A tryptophan on one of the target's helices, with a tyrosine in the loop just beyond it, gave this site an aromatic patch amid its lysines and arginines. The target was ribosomal RNA small subunit methyltransferase G from Psychromonas ingrahamii, and the design was a 65-residue minibinder.

Target sequence: MSLLENLQKLIDQTSLEVTDQQKQQLVQLVELLNKWNKAYNLTSVRDPEQMLVKHIMDSIVVSPYLIGERFIDVGTGPGLPGLPLAILNPDKQFVLLDSLGKRLRFIRQALLELGLKNVTAVQSRVEEYQPEHKFDVVLSRAFASLHDMLYWCKHLPHEEGHFLALKGQFPAQEIKELDKEFEFVESISLQVPTLEGERCLVKIKRI

Starting binder sequence: METFEEYFEDFVDVAPVLSDELRALRDSGEIDPKEYLYALFPDIYVPTPEERAELDAFLDEFLAQ

At the start, the binder's first helix laid V14, V17 and L18 against target W36, while its acidic residues paired with target K35, K102 and R105. The second helix and the following loop covered target R105, R108, Q109, L112, E113 and Q123. All structures and binding effects here were computed from modelled interfaces, not measured. Each variant was made from the best design up to that point, called the parent sequence.

## Variant 1: D10→Q + F41→E

Binder D10, in the first helix, formed salt bridges with target K102 and R105, and binder F41, in the second, rested against that same arginine. The D10→Q + F41→E variant was predicted to lose affinity and was dropped.

It could not be placed reliably on the target. Removing the charge at position 10 or the aromatic packing at position 41 could each have been costly, and the two effects were not separated.

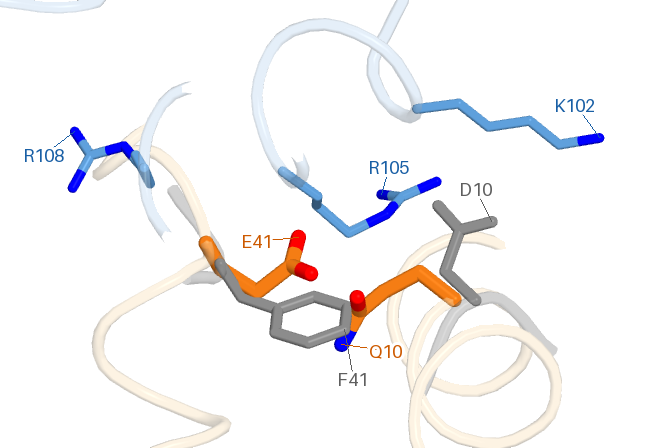
D10→Q + F41→E with target K102, R105 and R108, showing old side chains in gray, new ones in orange and target residues in blue. Here and below, any dashes link polar atoms that lie close in one sampled model; only those that persist from model to model count as bonds in the text.

## Variant 2: D13→R

In the binder's first helix, D13 lay against target Y40, shared a backbone hydrogen bond with it and made a salt bridge to target K102. The computed verdict on D13→R was slightly stabilizing for binding, and the variant became the parent sequence.

R13 stayed against Y40 and hydrogen-bonded to the backbone of target A39. Binder V14 exchanged its backbone hydrogen bond to Y40 for packing. Arginine's reach toward A39 may have just outweighed the lost salt bridge.

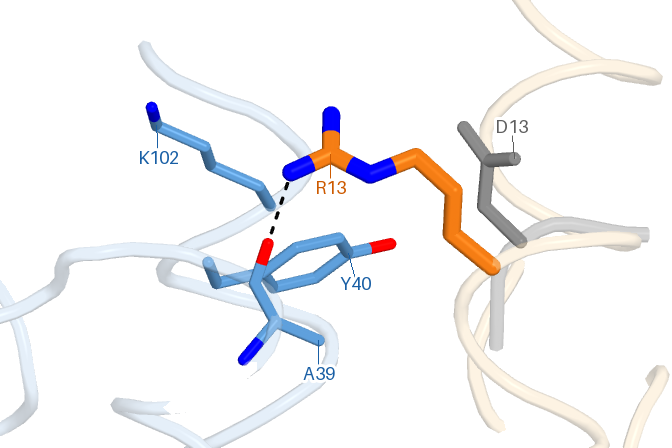
D13→R beside target A39, Y40 and K102.

## Variant 3: D43→H

Binder D43 sat in the loop after the second helix and had no lasting contact with the target. The prediction for D43→H read as a probable loss in affinity, so the parent sequence stood.

No dependable bound arrangement emerged, and direct contacts did not explain the loss. A bulkier side chain may have suited the loop poorly, or the acid may have helped at a distance near the target's arginines.

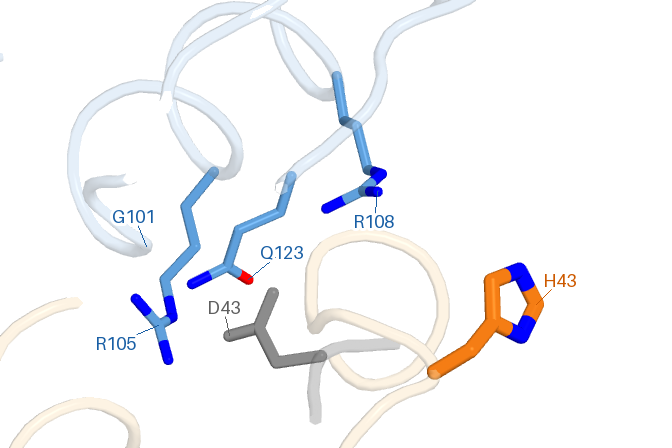
D43→H with target G101, R105, R108 and Q123.

## Variant 4: P42→L

In the parent sequence, the binder's loop residue P42 leaned on target R108. The P42→L variant lost predicted affinity and was set aside.

Its position on the target was uncertain. Proline restricts the backbone, so replacing it may have loosened a loop that had too little other support.

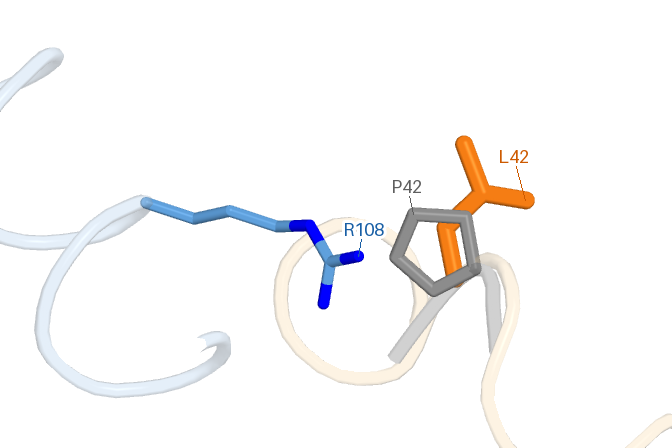
P42→L next to target R108.

## Variant 5: I44→P

Farther along the binder's loop, I44 only grazed target Q123. I44→P came out as neutral for predicted binding, and the parent sequence was kept.

P44 settled more fully against Q123, while binder D10 gained a hydrogen bond to target Y40 and packing against target K102. The loop apparently tolerated proline here, although the added contacts brought no clear benefit.

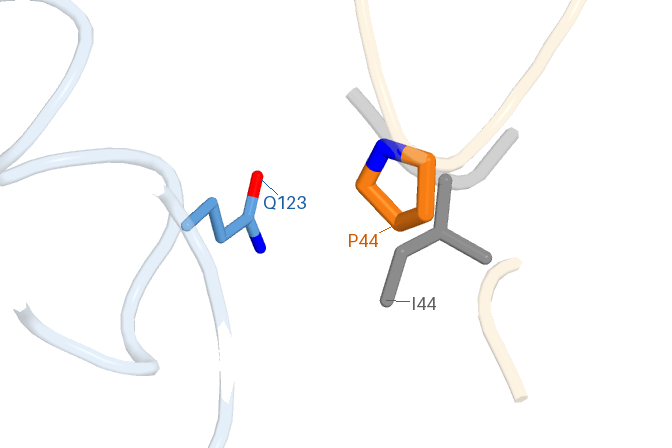
I44→P next to target Q123.

## Variant 6: L40→V

From the binder's second helix, L40 touched target W36, R108 and Q109. The modelling pointed to a probable loss in affinity for L40→V, which was not carried forward.

V40 still met W36 and Q109 but touched target R105 in place of R108. Valine is shorter than leucine and less favorable in a helix, so poorer fit or a less stable helix could explain the result. New packing by binder R13, E21 and Y36 did not make up the difference.

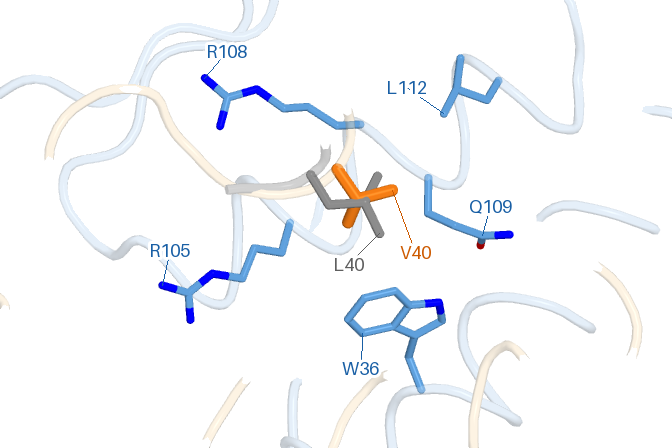
L40→V among target W36, R105, R108, Q109 and L112.

## Variant 7: P42→L + I44→P

Two loop edits returned together, replacing binder P42, which rested on target R108, and binder I44, which brushed target Q123. The P42→L + I44→P variant gained slightly in predicted affinity and became the parent sequence.

L42 made only glancing contact with R108 and Q123, while P44 sat against Q123. On the same parent sequence, the leucine alone had been unfavorable and the proline alone neutral, so their effects were not additive. The new proline plausibly restored the backbone restraint given up at position 42.

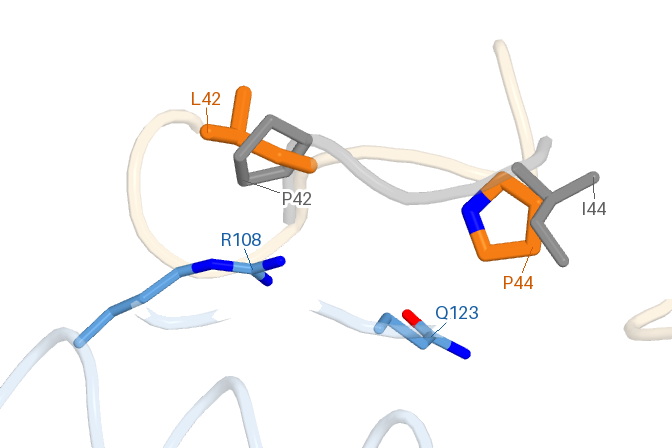
P42→L + I44→P with target R108 and Q123.

## Variant 8: V14→F

Binder V14, in the first helix, nestled against target W36 and Y40. V14→F was predicted to be strongly destabilizing for binding and was discarded.

The binder no longer had a well-defined placement. Although aromatic rings often pack well together, the space beside W36 and Y40 probably had room for valine and too little for phenylalanine.

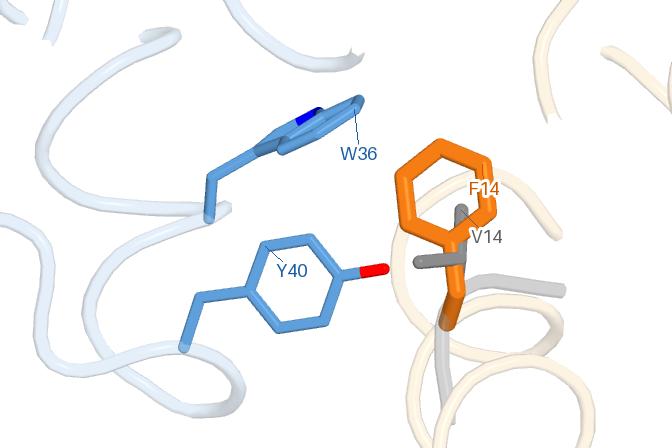
V14→F beside target W36 and Y40.

## Variant 9: D43→G

Now flanked by L42 and P44, binder D43 lightly touched target R108 and Q123. D43→G probably made no real difference to modelled affinity, and the parent sequence stayed as it was.

G43 kept a faint contact with Q123. Binder V17 gained a backbone hydrogen bond to target K35, and binder R13 no longer sat near the like charge of target K102. However, R13 lost its packing on target A39, and binder Y36 lost its hydrogen bond to target E113. These shifts may have cancelled.

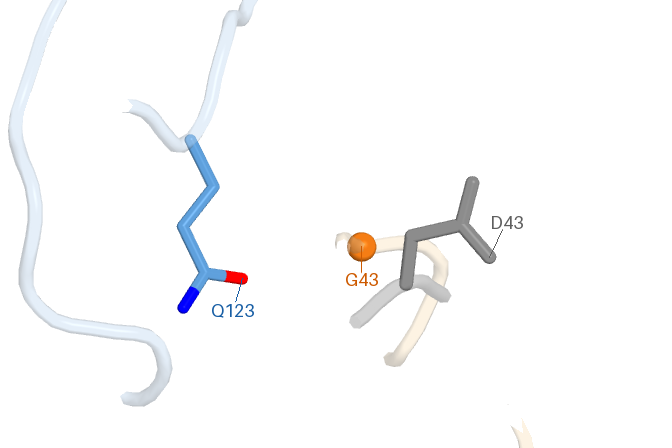
D43→G near target Q123.

## Variant 10: R13→D + L42→A

Binder R13 lay against target A39 and Y40, close to the positive charge of target K102, while binder L42 skimmed target R108 and Q123. The R13→D + L42→A variant kept about the same predicted affinity and was not adopted.

D13 recovered its salt bridge to K102 and its backbone hydrogen bond with Y40, and A42 made a backbone hydrogen bond to R108. Elsewhere, binder D10 gained a salt bridge to K102, while binder E2 lost one to target R105. A large side chain at position 42 seemed dispensable with P44 present, though the paired edits could have masked each other.

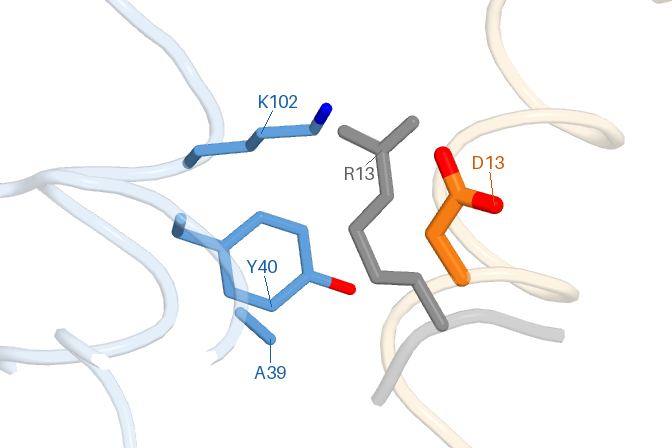
The R13→D edit with target A39, Y40 and K102.

## Variant 11: D43→Q

This edit put a longer, neutral amide in place of binder D43, which sat at the fringe of target R108 and Q123. The prediction for D43→Q was strongly destabilizing for binding, and the parent sequence was retained.

No convincing complex was obtained. Loss of charge was unlikely to be the whole cause, because glycine had removed it without penalty. Together with the histidine result, this suggested that the loop had little tolerance for a larger residue here.

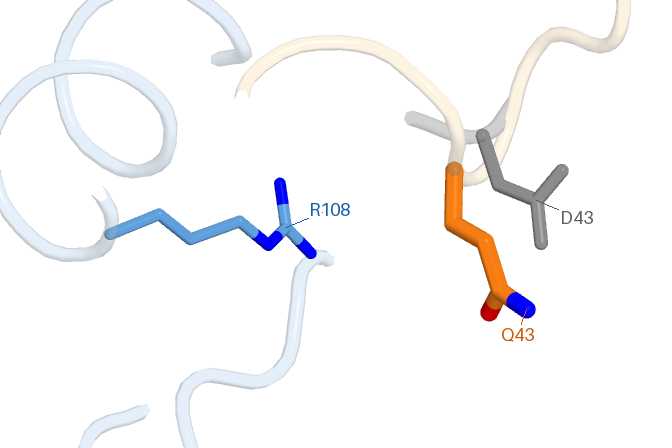
D43→Q near target R108.

## Variant 12: P16→K

Binder P16 lay within the first helix, without any persistent target contact. P16→K read as a probable gain in computed affinity and was carried into the parent sequence.

K16 did not engage the target either, so the benefit was presumably indirect. Proline lacks the backbone hydrogen that a helix uses for bonding, and lysine may have steadied the segment presenting binder V14, V17 and L18. Binder R13 also ceased to crowd target K102, although binder L40 lost touch with target W36.

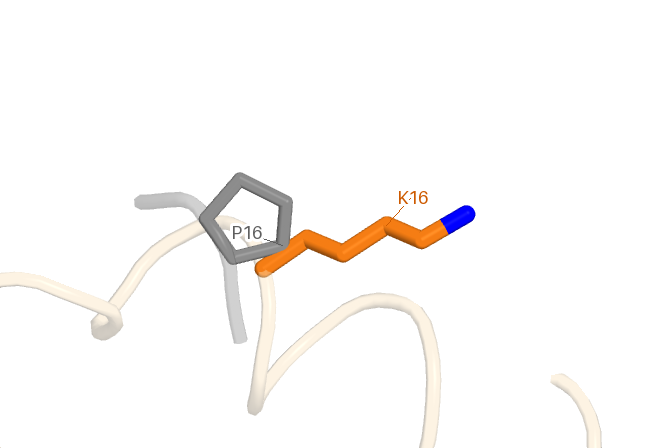
P16→K on the binder, with no target residue close enough to be drawn.

## Variant 13: R13→D

With K16 in place, binder R13 rested on target Y40. The R13→D variant was predicted to keep roughly the same affinity, and arginine remained in the parent sequence.

D13 also lay against Y40. Binder D10 gained a salt bridge to target K102, while binder D43 lost one to target R108. Since either charge served at position 13, the shared contact with Y40 may have mattered more, and arginine's earlier slight advantage seemed to depend on the surrounding sequence.

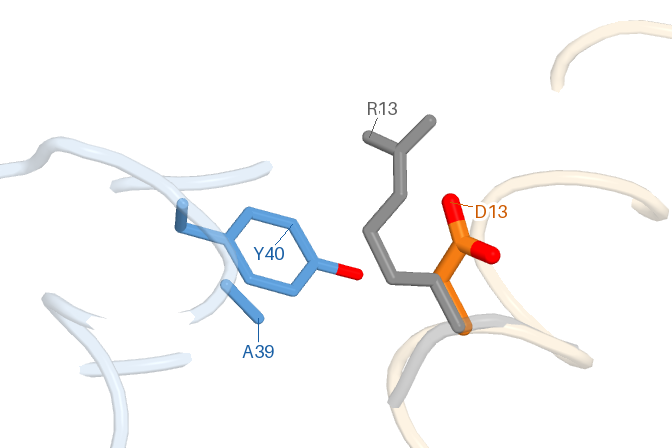
R13→D beside target A39 and Y40.

## Variant 14: D43→G

In the parent sequence carrying K16, binder D43 formed a salt bridge with target R108. Here the computed verdict on D43→G was stabilizing for binding, and the variant became the parent sequence.

G43 merely brushed target Q123. The salt bridge was gone, as was a backbone hydrogen bond between binder L40 and R108, so the contacts did not explain the gain. Glycine may have eased the turn between binder L42 and P44. Any such benefit depended on context, since the same edit had been neutral before P16→K.

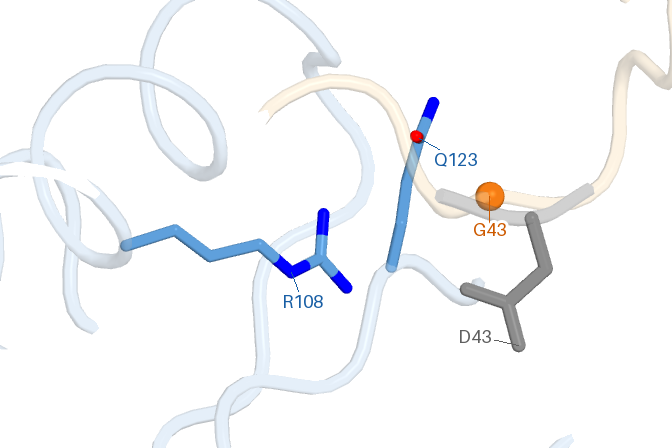
D43→G with target R108 and Q123.

## Variant 15: V17→Y + L18→H

In the binder's first helix, V17 pressed against target K35 and W36, and L18 against target W36 and Q109. The modelling indicated a probable large loss in affinity for V17→Y + L18→H, and the edits were dropped.

The resulting placement was too uncertain to interpret. Larger, more polar rings likely disrupted the aliphatic packing around W36, but neither edit could be blamed individually.

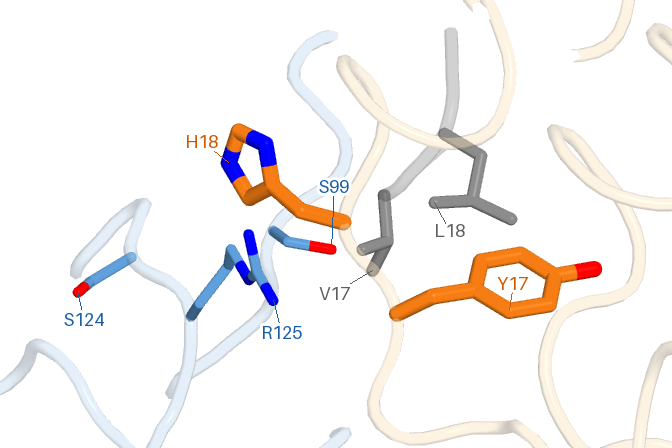
V17→Y + L18→H, with the old binder laid onto the new pose and target S99, S124 and R125 drawn.

## The final design and the target's preferences

The best design was variant 14, which carried D13→R + P16→K + P42→L + D43→G + I44→P. It was predicted to bind far better than the starting design, with moderate confidence in the modelled interface.

Final binder sequence: METFEEYFEDFVRVAKVLSDELRALRDSGEIDPKEYLYALFLGPYVPTPEERAELDAFLDEFLAQ

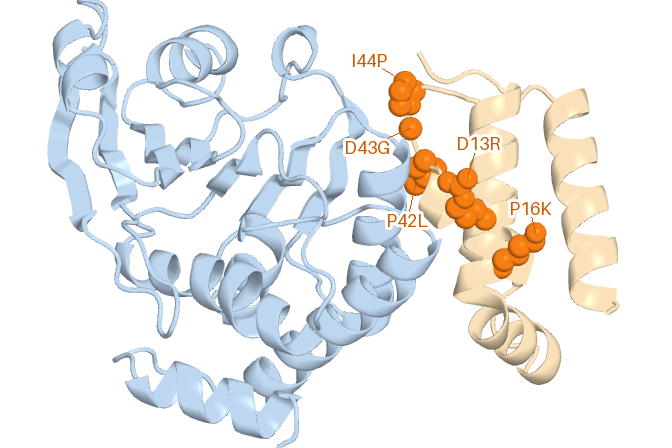
The whole final complex, with the target in pale blue, the binder in pale orange and side chains that differ from the start as orange spheres.

The predictions favored aliphatic side chains at binder positions 14, 17 and 18 against target W36, on a helix with lysine in place of proline at 16. Acids bordered this patch, with binder E2 and D10 pairing with target R105 and binder E21 with target K35, although their individual contributions were not tested. Binder position 13 accepted arginine or aspartate against target Y40.

On the binder's second helix, the favored design kept L40 against target R108 and Q109, F41 against target R105, and Y36 hydrogen-bonded to target Q109 and E113. In the binder's loop, the predictions favored leucine at 42 only alongside proline at 44, and glycine at 43 once K16 was present.

They argued against phenylalanine at binder position 14, valine at 40, and histidine or glutamine at 43. They also disfavored the paired polar rings at 17 and 18, and removing the acid at 10 together with the aromatic ring at 41.